The target is the signal recognition particle 19 kDa protein from Pyrococcus abyssi.

Target sequence (residues cited without a prefix): MSKFVIWTSELDSRLSKKYGRVVPRNLAVERPSIEEIEEAAKSLGFKVLQVEREKLNPKLSGIDEDLRTYGRIIIESPYGKAKTLKIIAQKIRELRRRR

Starting antibody Fv (heavy chain H: and light chain L:, each numbered sequentially): VH: EVQLVESGGGLVQPGGSLRLSCAASGFTVGDDTMNWVRQAPGKGLEWVGEIESKDLKSTTHYAESVKGRFTISRDDSKNSLYLQMNSLKTEDTAVYYCARNLIGFAFALPRNRKGYPWGQGTTVTVSS VL: DIVMTQTPLSLSVTPGQPASISCKSSQSLELLLFFIQLNWVLQKPGQSPQRLIYEASNRFSGVPDRFSGSGSGTDFTLKISRVEAEDVGVYYCMQTKRDPTFGQGTKLEIK

Computed backbone of the complex, before any changes:
Amino acid sequence: MSKFVIWTSELDSRLSKKYGRVVPRNLAVERPSIEEIEEAAKSLGFKVLQVEREKLNPKLSGIDEDLRTYGRIIIESPYGKAKTLKIIAQKIRELRRRR
Amino acid sequence: EVQLVESGGGLVQPGGSLRLSCAASGFTVGDDTMNWVRQAPGKGLEWVGEIESKDLKSTTHYAESVKGRFTISRDDSKNSLYLQMNSLKTEDTAVYYCARNLIGFAFALPRNRKGYPWGQGTTVTVSS
Amino acid sequence: DIVMTQTPLSLSVTPGQPASISCKSSQSLELLLFFIQLNWVLQKPGQSPQRLIYEASNRFSGVPDRFSGSGSGTDFTLKISRVEAEDVGVYYCMQTKRDPTFGQGTKLEIK
């Protein structure tokens, strides 16, 4: 099991890799909320260790205000961070389709 | 040791109501998604519905055949799951099982890779 | 709903001989890029269902290695390399990509 931090910006299709996106844009999610990431992680069985809703990724310093996205979550996963982010992104897409 | 025990089955007339209970031991019922699955006499298995864990806001989902008539709930203080069945029909005649988490992801399973056991079932007969 | 179709619906096998059960789904059971949401369940006579296989090919702990699952997309197979008397029962495939649905069941008997 690995522990790591996930920022909302890391899954956000609106952002470039320069501003912290990790998930390929075609697999990312537009404007994901920290609540959506938490829900997706829990529904998948990843252990959520901590949620910090108001934190801003330092990489977003200086970005336009309407592109700022807040929040980070610390989780445990049996996978590496990049794979886990892709899985979470796909789960968020699934959850949005059910709404 | 994990156990699920269903109760509350019986004979009821069409249009009637019945409440089934599922008592859990060996785990906290609110930590997992819980399911009801039924089996009509001589027939196969049919999923009835689920209630998601507390972490997922205890959201419920139902099979189309029971939607609007059946309600799943959980009582954390009694570590129990319930199925409230209203407007019963003869086709609701079945053995009803409760089952812990049906998701098949490898990482969502217990570390020892044991499948979660189902309960022994409780029989509901809807007949005139 | 995703429809699950099993063949055959009944199977009579001499002890020690192999058995094979097919399950077809009305749509792909691949989910979240990496996972196959196909499971196998056994219900022995007079007993509650028990899980055998998850993600198409992985055995639950305690399931004998004579059971093997395979398949992807919409086509799946459960094989028993050498049937034993304790394997009698009804085998169901179950999908968990959406609200769970089961195949009709395959009754395995010893002759």

All structures and binding outcomes here come from computation, and none has been measured.

Trial 1 combines H:F107R, L:L32E and L:F35I, and ranks worse than the starting design, which remains the template. In the template, H:Phe107 of CDR-H3 rests against Leu44, Phe46, Pro78 and Tyr79, while in CDR-L1, L:Leu32 meets Gln90 and Lys91 and L:Phe35 meets Ile87. The variant has no reliable pose. A charge on the largely nonpolar patch around Phe46 may be costly, but the three replacements cannot be separated.

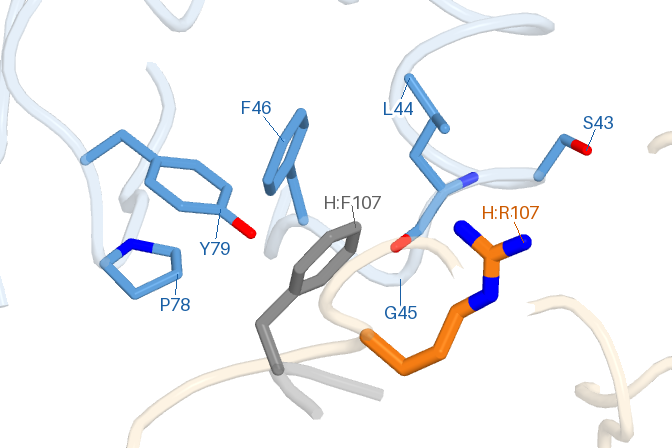
H:F107R near Leu44, Phe46, Pro78 and Tyr79, with the old side chain gray, the new one orange and target residues blue. These views use one predicted model apiece and draw its polar contacts as dashes; the discussion ignores those that don't recur across predictions.

Trial 2 makes H:D55Y in CDR-H2, and the predicted effect is negative. H:Asp55 lies against Lys42, whereas the tyrosine cannot be placed with confidence. Losing a negative charge beside the lysine, or adding bulk there, could be responsible.

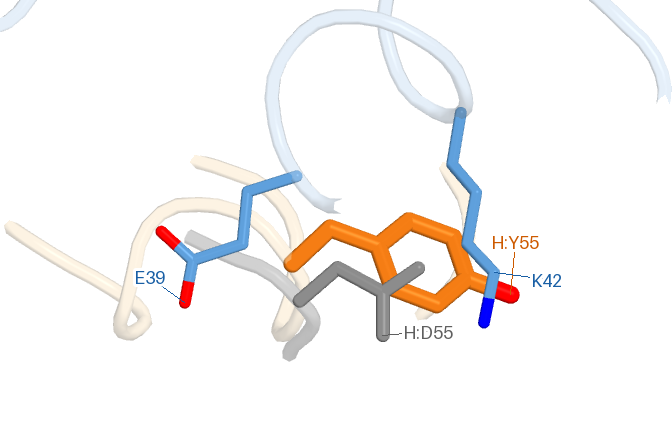
H:D55Y near Glu39 and Lys42, with the old binder overlaid on the new pose.

In trial 3, with H:L56Y, H:F105M and L:F34W, the modelled interaction gets weaker. Beforehand, H:Leu56 touches Lys42 and Ser43, H:Phe105 touches Leu44, and L:Phe34 sits against Lys83 and Ile87. The larger tyrosine and tryptophan may fit these helical surfaces poorly, though the new pose is too uncertain to tell.

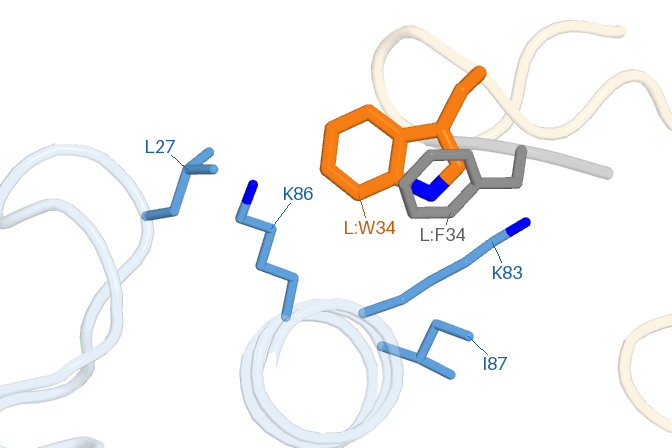
L:F34W with Leu27, Lys83, Lys86 and Ile87.

Trial 4 introduces H:T33D in CDR-H1, H:N101D in CDR-H3 and L:I36P in CDR-L1, a set computed to be unfavorable. None of the original residues has a stable target contact, and no dependable pose emerges afterward. The added charges or the proline might disturb the loops that do make contact.

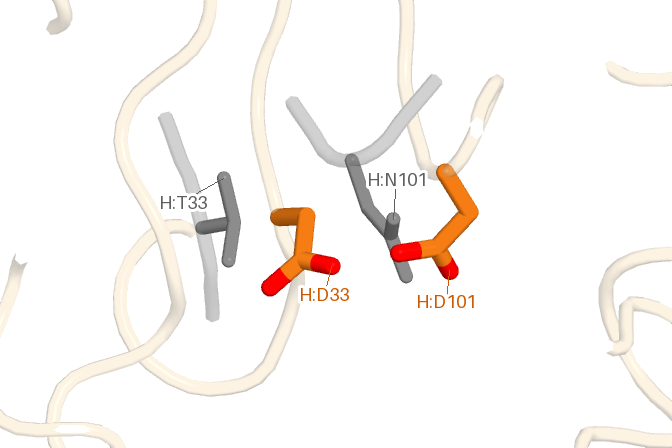
H:T33D and H:N101D, with no target residue close enough to draw.

Trial 5, comprising H:G30S, H:I103D and L:Q37G, is expected to reduce affinity. These positions also lack persistent target contacts, and the variant's placement is uncertain, so contacts do not explain the result.

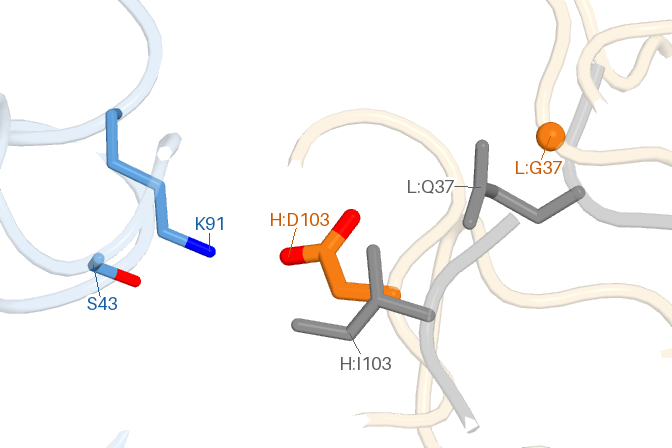
H:I103D and L:Q37G with Ser43 and Lys91.

Trial 6 tests L:L33Y alone and ranks worse. L:Leu33 nestles against Leu27 and Gln90, and with tyrosine there is no trustworthy pose. This spot may suit a modest aliphatic side chain better than a long ring with a polar tip. The starting design is still the template.

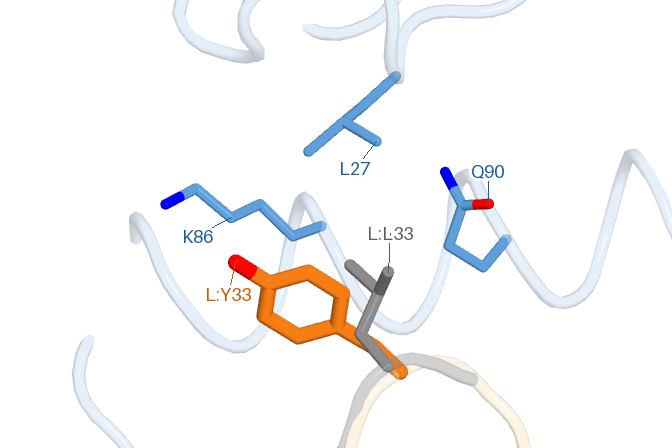
L:L33Y beside Leu27, Lys86 and Gln90.

Trial 7 makes H:F107L, and the modelled interaction gets slightly stronger. Leucine keeps the phenylalanine's contacts with Phe46 and Pro78, gives up Leu44 and Tyr79, and adds Gly45. A smaller, still hydrophobic side chain may settle more easily against these target loops. This variant becomes the template.

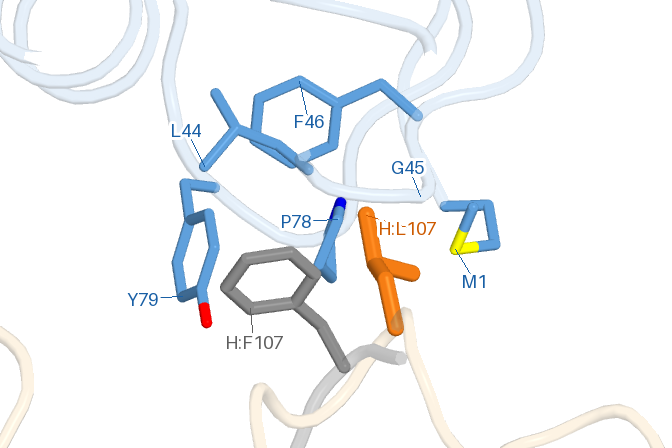
H:F107L among Leu44, Gly45, Phe46, Pro78 and Tyr79.

Trial 8 brings together H:L109I, H:P110L and L:Q37K, with a positive predicted effect. Of the new residues, only H:Leu110 reaches the target, grazing Pro78 where the proline had no lasting contact. Meanwhile L:Phe35 loses a contact it had with Tyr79. These shifts hardly explain the gain, although removing proline may let CDR-H3 adopt a more suitable shape. All three replacements carry forward.

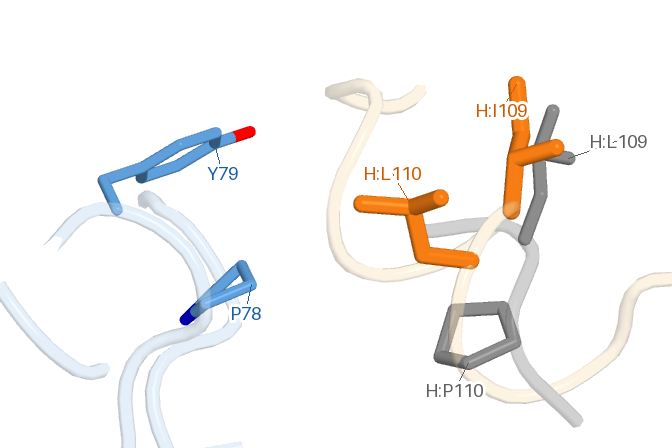
H:P110L and H:L109I near Pro78 and Tyr79, with the old binder overlaid on the new pose.

Trial 9 applies H:F105W, L:F34Q and L:F35M, and ranks far worse. In the template, H:Phe105 contacts Leu44, L:Phe34 spans Lys83, Lys86 and Ile87, and L:Phe35 also covers Ile87. The variant cannot be positioned reliably. Removing both light-chain rings plausibly strips nonpolar cover from Ile87 and the lysine stems, but the tryptophan may contribute too.

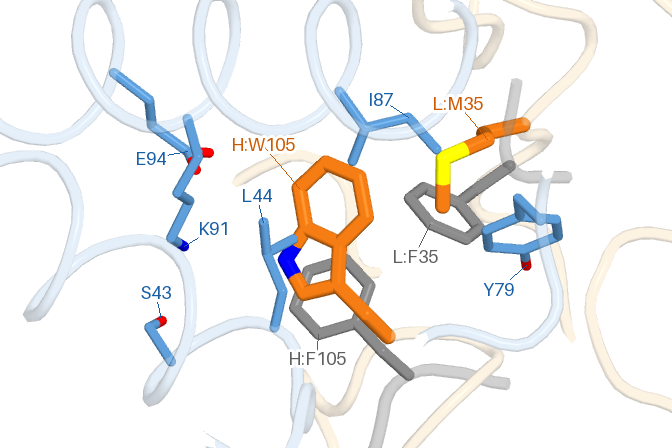
H:F105W and L:F35M with Leu44, Tyr79, Ile87 and Lys91.

Trial 10 consists of H:G104L, H:L107V and H:I109L, and is computed to be favorable. H:Val107 retains the leucine's contacts with Gly45, Phe46 and Pro78, and trades Met1 for Tyr79. The other two positions make no stable target contact before or after. The benefit could come from the valine's fit or from a less flexible loop once glycine is gone. The template takes all three.

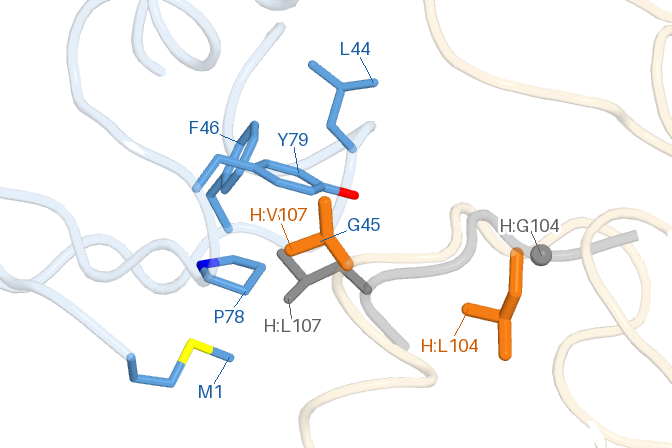
H:L107V and H:G104L with Met1, Gly45, Phe46, Pro78 and Tyr79.

Trial 11 makes L:L31Y in CDR-L1, and the modelled interaction gets much stronger. Where leucine only brushes Glu94, L:Tyr31 lies against it and forms hydrogen bonds to both Lys91 and Glu94. Next door, L:Leu32 gains contact with Leu44. Tyrosine probably suits this charged stretch of helix because its ring supplies reach and its hydroxyl can both donate and accept a hydrogen bond. The replacement joins the template.

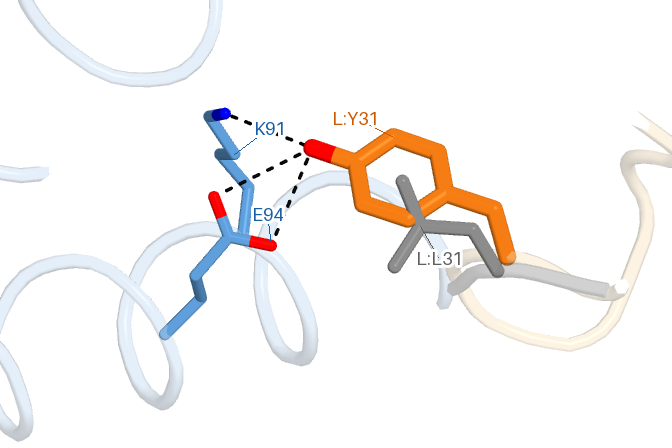
L:L31Y beside Lys91 and Glu94.

Trial 12, H:L109W, is expected to reduce affinity. Neither side chain holds a steady contact with the target, but three contacts disappear elsewhere: H:Val107 with Gly45, L:Phe34 with Lys86, and L:Phe35 with Tyr79. This suggests that the bulky indole displaces neighboring parts of both loops. The template keeps leucine.

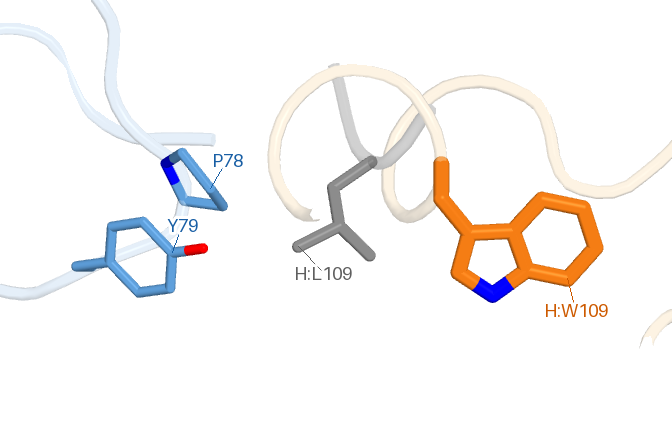
H:L109W with Pro78 and Tyr79.

Trial 13 combines H:F105R, H:V107L and H:A108Q, and ranks slightly better. In this template H:Phe105 has no stable target contact, whereas H:Arg105 hydrogen-bonds to the Lys42 backbone and lies along Leu44 and Gly45. H:Leu107 reaches Met1, Gly45 and Pro78, while the valine by now touches only Gly45. Position H:108 has no lasting contact in either form.

The unchanged H:Ala106 gains a backbone-to-backbone hydrogen bond with Leu44 and a contact with Phe46, while L:Leu32 loses Leu44. Closer pairing of CDR-H3 with the target backbone may account for the small gain, though no single replacement can be credited. This variant becomes the template.

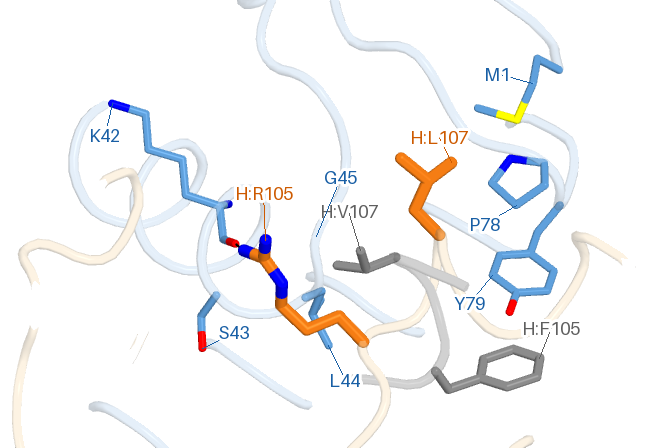
H:V107L and H:F105R with Met1, Lys42, Leu44, Gly45 and Pro78.

Trial 14 applies H:R105F, H:A106P and H:L107V, and the predicted effect is about neutral. H:Phe105 touches Leu44 but lacks the arginine's bond to Lys42, and H:Val107 keeps the leucine's three partners. H:Pro106, which has no backbone NH to donate, merely skims Tyr79, giving up the alanine's hydrogen bonds to Leu44 and Tyr79 and its packing against Leu44 and Phe46. L:Phe35 also loses Tyr79.

New contacts may compensate: H:Leu110 meets Met1, H:Arg111 hydrogen-bonds to the Gly45 backbone, and L:Leu32 regains Leu44. The template is unchanged.

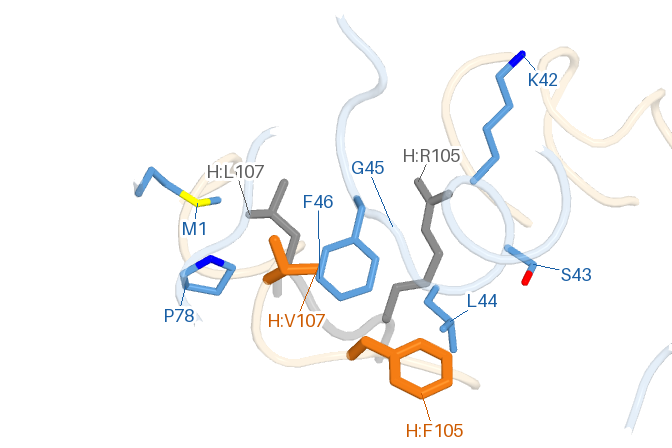
H:L107V and H:R105F with Met1, Lys42, Leu44, Gly45 and Pro78.

The best design is that of trial 13, which ranks far better than the start. It carries H:G104L, H:F105R, H:F107L, H:A108Q, H:P110L, L:L31Y and L:Q37K, and its interface is predicted with confidence.

Final sequence: VH: EVQLVESGGGLVQPGGSLRLSCAASGFTVGDDTMNWVRQAPGKGLEWVGEIESKDLKSTTHYAESVKGRFTISRDDSKNSLYLQMNSLKTEDTAVYYCARNLILRALQLLRNRKGYPWGQGTTVTVSS VL: DIVMTQTPLSLSVTPGQPASISCKSSQSLEYLLFFIKLNWVLQKPGQSPQRLIYEASNRFSGVPDRFSGSGSGTDFTLKISRVEAEDVGVYYCMQTKRDPTFGQGTKLEIK

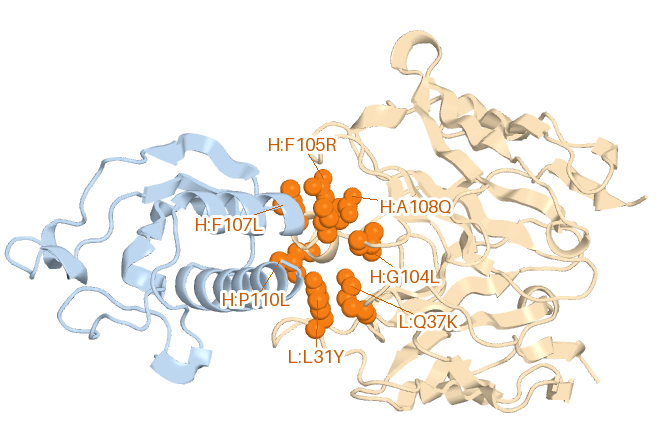
The final complex, with the target pale blue, the binder pale orange and side chains that differ from the start as orange spheres.

Against this target, the predictions favor an interface carried by CDR-L1 and CDR-H3. In CDR-L1, the clearest preference is for tyrosine at L:31, bonding to Lys91 and Glu94. Beside it runs a hydrophobic row: L:Leu32 on Gln90 and Lys91, L:Leu33 on Leu27 and Gln90, and L:Phe34 and L:Phe35 around Ile87.

In CDR-H3, they favor leucine or valine at H:107, against Gly45 and Pro78, with H:Leu110 covering Pro78 and Tyr79. H:Arg105 and H:Ala106 bond to the target backbone, although a loop with phenylalanine, proline and valine at H:105 to H:107 ranks about equally.

The predictions disfavor tyrosine at H:55 or L:33 and tryptophan at H:109, each tested alone. On the weaker evidence of combined replacements, they also argue against charges at H:107 or L:32, replacing the CDR-L1 phenylalanines, and putting aspartate at H:33, H:101 or H:103.